Editing a nanobody against a calcium-binding protein from Symploca

The surface covered by the nanobody was a patch of strands and loops, rich in aromatic and acidic residues, on a calcium-binding protein from an unclassified Symploca. All structures and outcomes described here were computed rather than measured, and the predicted effects on binding may be mistaken.

Target sequence, possibly a single domain: MSYFLRLISLEANQTGADGFFNDDDETYIQLNGERIWEDDLETGDVVFFDDTDGFVDDIENSFFFEDFVTVSLYDEDEGLFGITEVGGNDDFLGSHIIQPTTIEPFIEVINLSESGSEYTLTYEVTSWLAV

Starting nanobody: QVQLQESGGGLVQAGGSLRLSCTTSGLTSNLNGISWFRQAPGEEREFVGAIYWSDGSTDYADSVKGRFTISRDNAKNTFYLQMNSLKTEDTAVYYCAAFLFLPRSSNIHKVYWGQGTQVTVSS

Here is the predicted structure of the unmutated complex.
């Protein structure tokens, strides 16, 4: 079963790293481990994915997947010296498996709440009407 | 920058033929394939057919099998939808789309869409 994913909005209800030196950390979205979107978020920000702002490498807000896809949210921790560490310092903010059970289009609202954070992600799934 | 532009749409009588073109630029080695979709007013977007990059194989929706053919001209970066024996129910906006693999996953694609071209089949 094949589907299209479109992101609608991301609300930063509480960013987890609001410490004294931990401002402007970059928040990023992965699909199946692939970073596709990133931006600097503060508590109270709402992102609408109605343009290409934040999408990596000219990616459009349209993704095809078969059966399921895992969406994950991370906060990139540059630390006090602004050094990004690969594979070690990023805060995991949550993940969700999108596994549609219907061919009808739907909008889903999910909460991602790890590492002392709270985010709300809204997306639309439409089916590929197969041959 | 991946870009797709459809052309060749128009008005045609039932039983007639039309060829649509999808001119592409910026496609990369991670291309999985090019697909055609159509959407009539008030309806959801419908799969029409696809051509796969790796082996040139094609696949078609049952509603168009035997009437529609997808081909490519790699020298011109152009993909075609040949539509024969057209019916009034083929009236729609036709879109081409490019499906490109993400670097770390083979089961998800980034998708790039053309702007669409109108096909109207009159009786």
């Amino acid at each position: 079963m094949s589907y299209f994913l479109r992101l609608i909005s991301l609300e930063a209800n509480q960013t987890g790293a609001d410490g004294f030196f931990n401002d402007d950390d970059e928040t990023y979205i992965q699909l199946n481990g692939e970073r596709i979107w990133e931006d600097d978020l503060e508590t109270g920000d709402v992102v609408f994915f109605d343009d290409t702002d934040g999408f990596v490498d000219d990616i459009e807000n349209s993704f095809f997947f078969e059966d399921f896809v895992t969406v994950s949210l991370y906060d990139e921790d540059e630390g006090l010296f602004g050094i990004t560490e690969v594979g070690g310092n990023d805060d995991f903010l949550g993940s969700h498996i999108i596994q549609p059970t219907t061919i009808e289009p739907f909008i889903e609202v999910i909460n991602l709440s790890e590492s002392g954070s709270e985010y709300t992600l809204t997306y639309e799934v439409t089916s590929w009407l197969a041959v | 920058q991946v870009q797709l532009q459809e052309s060749g749409g128009g008005l045609v009588q039932a039983g007639g033929s039309l060829r649509l073109s999808c001119t592409t630029s910026g496609l990369t080695s991670n291309l999985n394939g090019i697909s055609w979709f159509r959407q009539a007013p008030g309806e959801e977007r419908e799969f029409v057919g696809a051509i796969y990059w790796s082996d040139g194989s094609t696949d078609y929706a049952d509603s168009v099998k035997g009437r529609f053919t997808i081909s490519r001209d790699n020298a011109k970066n152009t993909f075609y939808l040949q539509m024969n024996s057209l019916k009034t129910e083929d009236t729609a906006v036709y879109y081409c789309a490019a499906f490109l693999f993400l670097p770390r996953s083979s089961n998800i694609h980034k998708v790039y869409w053309g702007q669409g071209t109108q096909v109207t089949v009159s009786s």

Residues were numbered sequentially along each chain, not by an antibody scheme. Initially, the binder's CDR3 ran alongside the target strand from Ser62 to Phe65, with His109 and Val111 making backbone hydrogen bonds to it. The binder's Phe37, Phe47, Phe99 and Trp113 together covered the target's Phe4 and Trp128, while its residues 102 to 104 met the target's Glu34. All edits were made in the binder.

(1) Phe99Trp + Tyr112Phe ranked lower than the starting design and was not kept. In CDR3, Phe99 had packed against the target's Phe4, Phe64 and Trp128, and Tyr112 against its Glu60. The candidate had no reliable pose, so its contacts were unknown. The larger indole may have crowded the aromatic cluster, but its effect could not be separated from that of the lost hydroxyl.

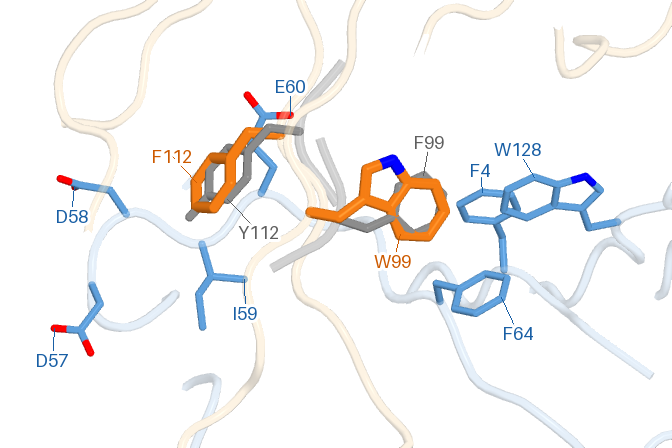
Phe99Trp + Tyr112Phe near the target's Phe4, Glu60, Phe64 and Trp128, with old side chains in gray, new ones in orange and target residues in blue. Here and below, any dashes link polar atoms that lie close in one sampled model; the text counts only contacts that most of the models share.

(2) With Ser106Gly + His109Ala, predicted affinity decreased, and both edits were dropped. Ser106 had made no persistent contact, whereas His109 had both packed against the target's Phe64 and paired with its backbone. No dependable pose emerged. Alanine removed a ring and glycine could have loosened CDR3, so either might have been responsible.

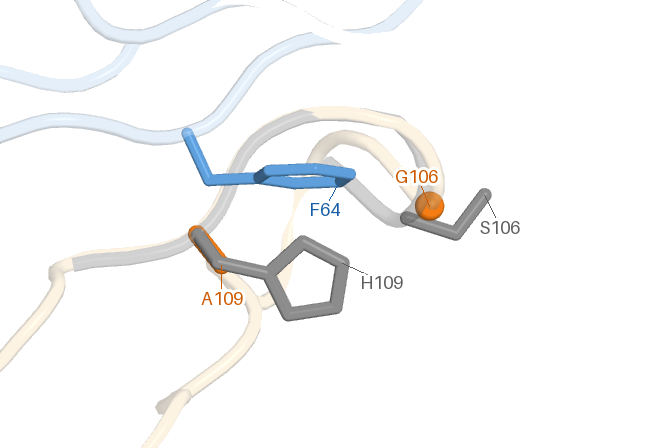
Ser106Gly + His109Ala beside the target's Phe64.

(3) His109Tyr was expected to be a stronger binder and became the best design so far. Like histidine, tyrosine packed against the target's Phe64 and hydrogen-bonded to it backbone to backbone. Since these contacts were unchanged, the gain may have come from a larger ring better suited to the phenyl group, or from tyrosine's preference for strand conformations.

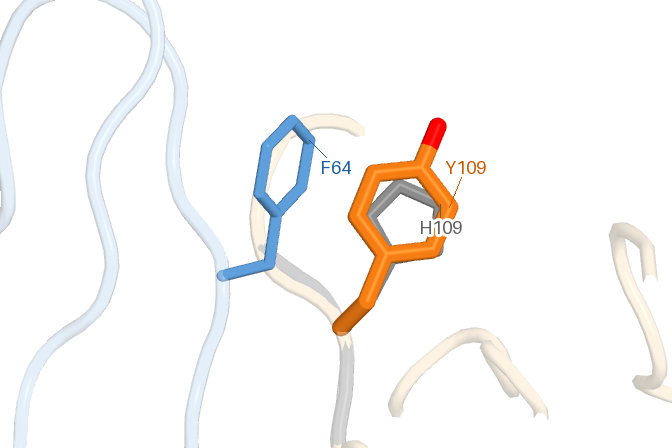
His109Tyr beside the target's Phe64.

(4) Pro103Leu + Tyr112Met had a much lower predicted affinity and was discarded. In the best design so far, Pro103 lay against the target's Glu34, while Tyr112 packed on its Ile59 and Glu60 and hydrogen-bonded to the backbone of its Asp58. The candidate could not be placed with confidence. Losing proline may have relaxed a useful bend in CDR3, although the methionine could also have contributed.

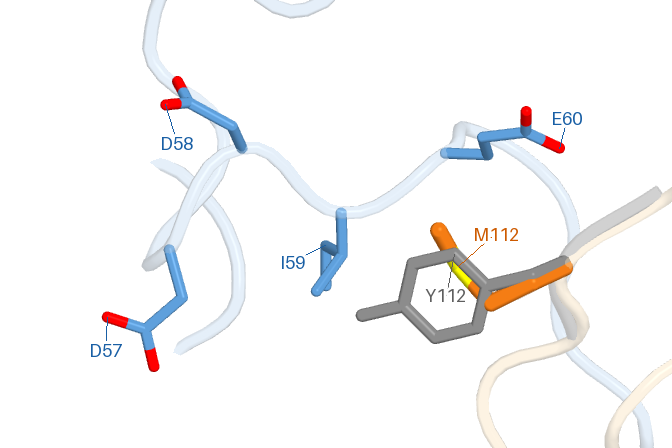
Tyr112Met near the target's Asp57, Asp58, Ile59 and Glu60.

(5) For Phe99Arg + Leu102Phe, the predicted effect was strongly negative, and neither edit was retained. Phe99 had contacted the target's Phe4 and Phe64, and Leu102 its Glu34 and Ile36. The new pose was uncertain. Although the target was acidic overall, arginine plausibly placed a charge in a nonpolar patch, and phenylalanine may have fitted the leucine site poorly.

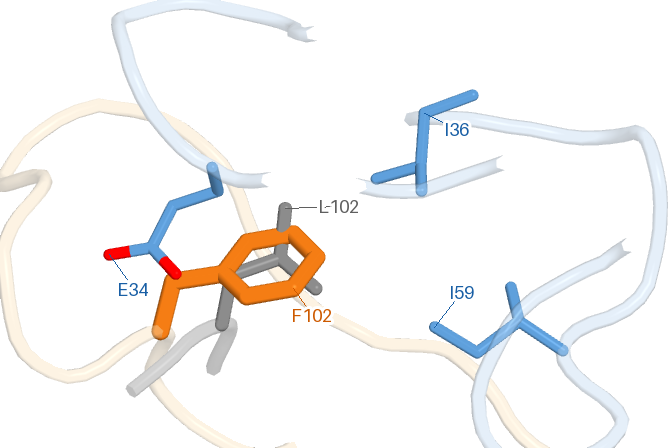
Leu102Phe near the target's Glu34, Ile36 and Ile59.

(6) Ser105His ranked far lower and was set aside. This CDR3 serine had only grazed the target's Asn32, and the histidine variant gave no trustworthy pose. So large a penalty at so light a contact suggested that there was little room for a ring.

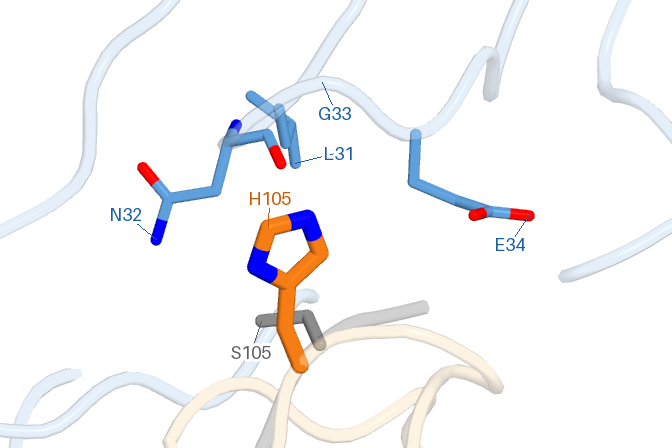
Ser105His near the target's Leu31, Asn32, Gly33 and Glu34.

(7) Pro103Trp + Tyr109Phe was expected to be a much weaker binder and was not carried forward. Pro103 had rested on the target's Glu34 and Tyr109 on its Phe64, but the candidate's contacts could not be established. Phenylalanine preserved the ring, whereas tryptophan added bulk and removed a backbone constraint. This made position 103 the likelier cause, though neither edit was tested alone.

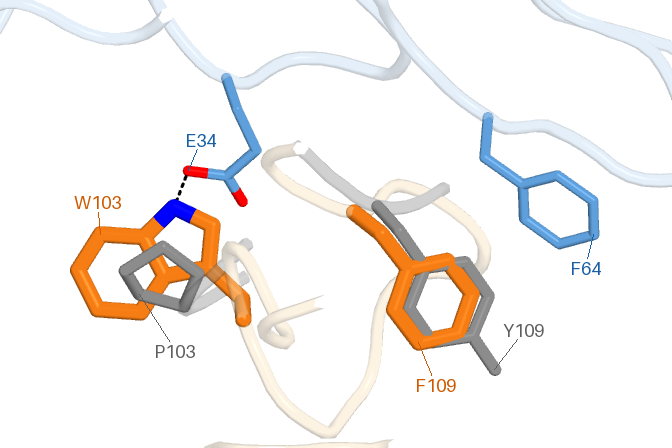
Pro103Trp + Tyr109Phe with the target's Glu34 and Phe64.

(8) Tyr112Thr left predicted affinity about the same, so tyrosine was retained. Threonine only brushed the target's Glu60, giving up the packing on Ile59 and the hydrogen bond to Asp58. The binder's Lys110 also lost contact with the target's Phe63. These interactions apparently contributed little, which hinted that the partner edits mattered more in the earlier pairs involving position 112.

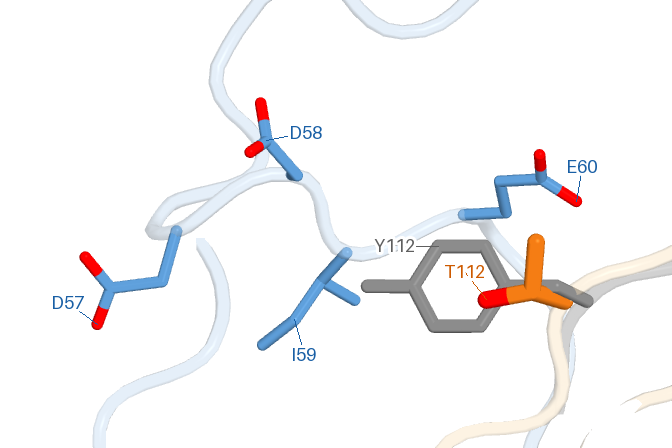
Tyr112Thr near the target's Asp57, Asp58, Ile59 and Glu60.

(9) Predicted affinity decreased sharply with Val111Tyr, which was rejected. Valine had packed against the target's Phe4, Ser62, Phe63 and Phe64 while pairing with the backbone of Ser62. The variant had no convincing pose. A compact, branched residue suited this enclosed strand position, where a phenol ring probably could not fit.

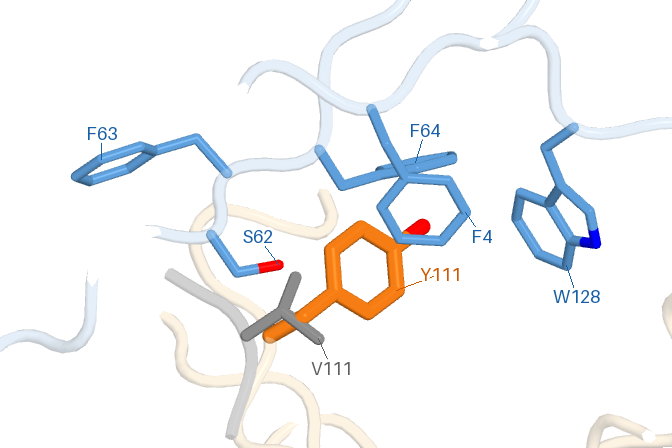
Val111Tyr, laid onto the earlier design's pose, among the target's Phe4, Ser62, Phe63, Phe64 and Trp128.

(10) Ile108Trp ranked far below the best design so far and was dropped. The CDR3 isoleucine had packed against the target's Leu31, whereas the tryptophan variant could not be positioned reliably. Both side chains were hydrophobic, so size or shape was the probable difficulty.

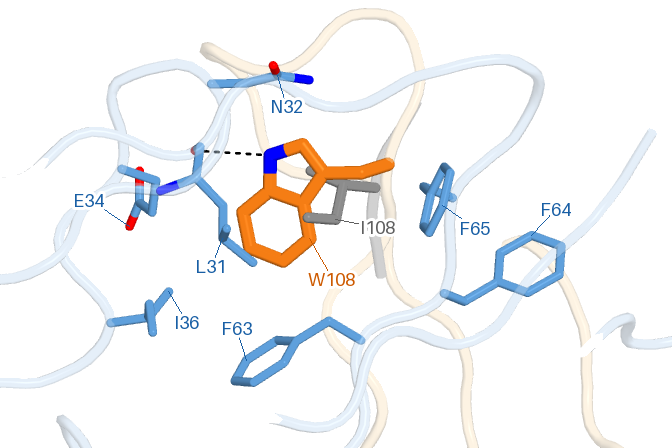
Ile108Trp near the target's Leu31, Asn32, Ile36, Phe63 and Phe65.

(11) The predicted effect of Val111Trp was strongly negative, and valine stayed. No well-defined pose replaced the valine's packing between the target's Phe4 and its Ser62 to Phe64 strand. Together with the tyrosine result, this suggested that aromatic surroundings did not make up for a lack of space.

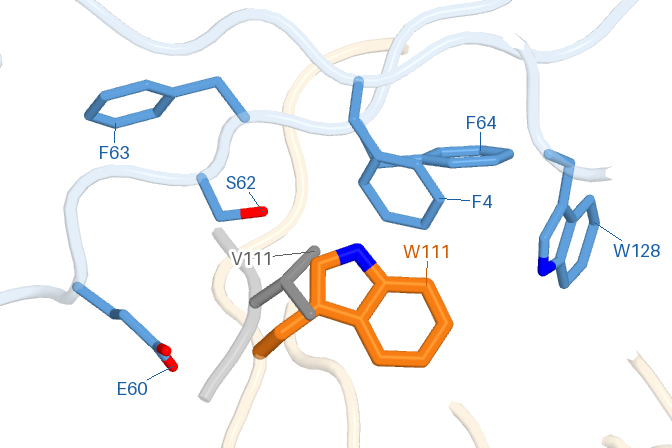
Val111Trp among the target's Phe4, Ser62, Phe63, Phe64 and Trp128.

(12) With Ser105Ala + Ile108Val, predicted affinity increased, and both edits were carried forward. Alanine packed against the target's Asn32, which serine had scarcely reached. Valine contacted the target's Asn32, Phe65 and Val69, where isoleucine had contacted Leu31. The binder's Asn107 lost its hydrogen bond to the target's Asn32. Smaller side chains may have let the loop settle closer, consistent with the histidine and tryptophan results at these positions, but neither edit could be credited individually.

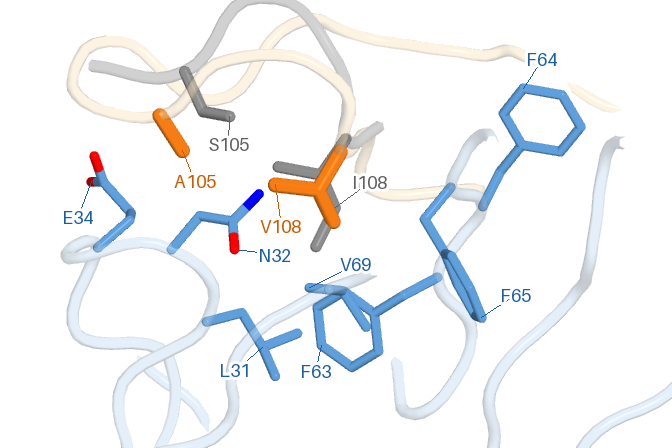
Ser105Ala + Ile108Val near the target's Leu31, Asn32, Phe65 and Val69.

(13) Asn32Tyr, in the binder's CDR1, ranked higher and became the best design so far. Neither the asparagine nor the tyrosine made lasting contact with the target, so the contacts did not explain the gain. An indirect effect on the binder's loops was possible.

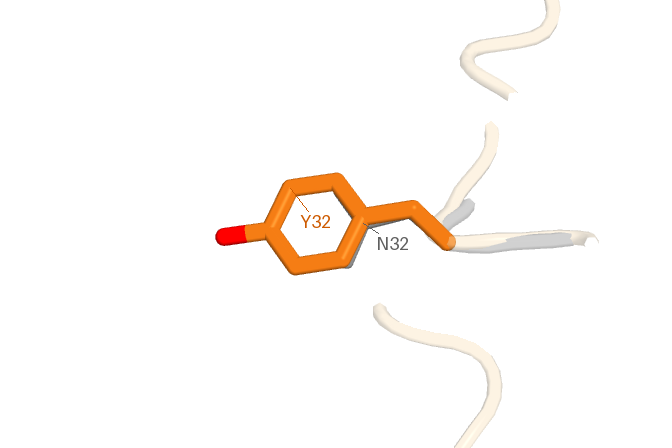
Asn32Tyr in the binder, with no target residue close enough to be drawn.

(14) Leu102Lys + Tyr109Phe gave a far lower predicted affinity and was not adopted. Leu102 had packed on the target's Glu34, and Tyr109 had kept its packing and backbone bond with the target's Phe64. The candidate's pose was unresolved. Lysine might have paired with the glutamate, but may instead have sacrificed useful nonpolar packing. Because both candidates containing Tyr109Phe ranked far lower, a role for the tyrosine hydroxyl also remained possible.

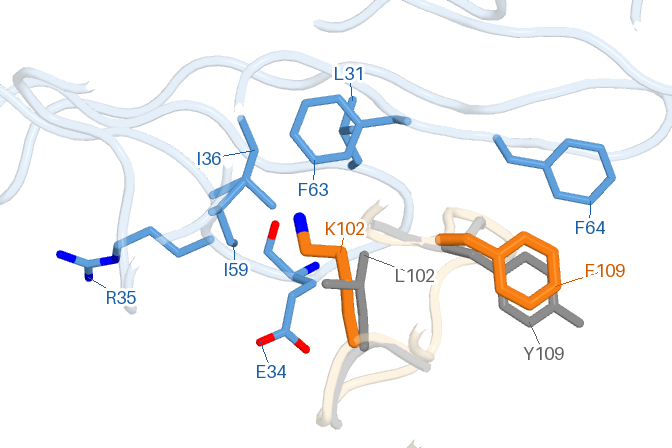
Leu102Lys + Tyr109Phe, laid onto the earlier design's pose, near the target's Glu34, Ile36 and Phe64.

(15) Gly33Met + Phe101Pro had a positive predicted effect, and both edits were kept. Glycine in CDR1 had made no steady contact, but methionine packed against the target's Phe64 and Trp128. Position 101 in CDR3 made no steady contact before or after. Elsewhere, the binder's Leu102 gained the target's Ile36, and its Glu44 lost the target's Pro105. The flexible methionine plausibly filled space beside the aromatic rings, while proline may have stiffened CDR3; their contributions were not separated.

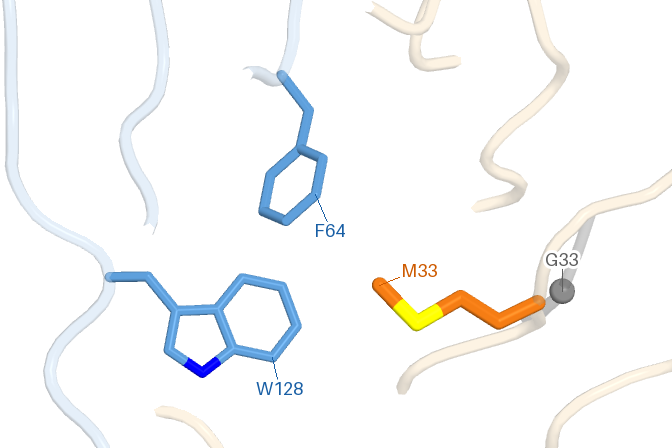
Gly33Met beside the target's Phe64 and Trp128.

The best design overall carried Asn32Tyr + Gly33Met + Phe101Pro + Ser105Ala + Ile108Val + His109Tyr. It ranked far higher than the starting nanobody and had a confidently predicted interface.

Final nanobody: QVQLQESGGGLVQAGGSLRLSCTTSGLTSNLYMISWFRQAPGEEREFVGAIYWSDGSTDYADSVKGRFTISRDNAKNTFYLQMNSLKTEDTAVYYCAAFLPLPRASNVYKVYWGQGTQVTVSS

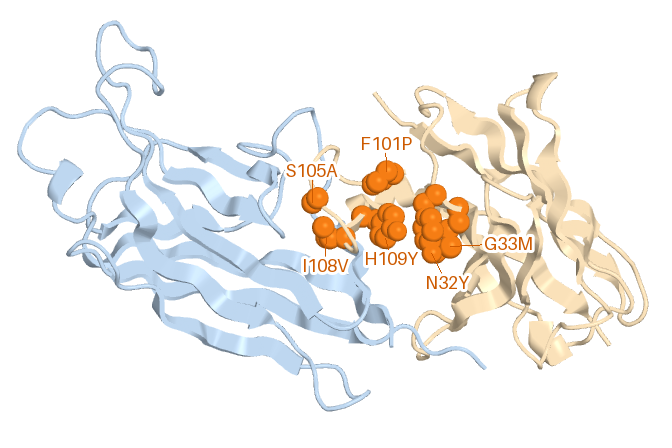
The final complex, with the target in pale blue, the binder in pale orange and side chains that differ from the start as orange spheres.

The predictions favored a binder that paired with the target's Ser62 to Glu66 strand through the backbones of residues 107, 109 and 111, with tyrosine at 109 and a compact valine at 111. The target's aromatic patch of Phe4, Phe64 and Trp128 was covered by the binder's Met33, Phe37, Phe47, Phe99 and Trp113. Near the target's Leu31 and Asn32, the small Ala105 and Val108 were preferred as a pair. The binder's Leu102 supplied nonpolar packing at the target's Glu34 and Ile36, and its Arg104 formed a salt bridge with Glu34. Position 112 tolerated threonine, and tyrosine was favored at 32 without direct contact. The clearest edits to avoid were bulky rings at 105, 108 and 111. Replacing Phe99, Leu102 or Pro103 was also disfavored, though only on the evidence of paired edits.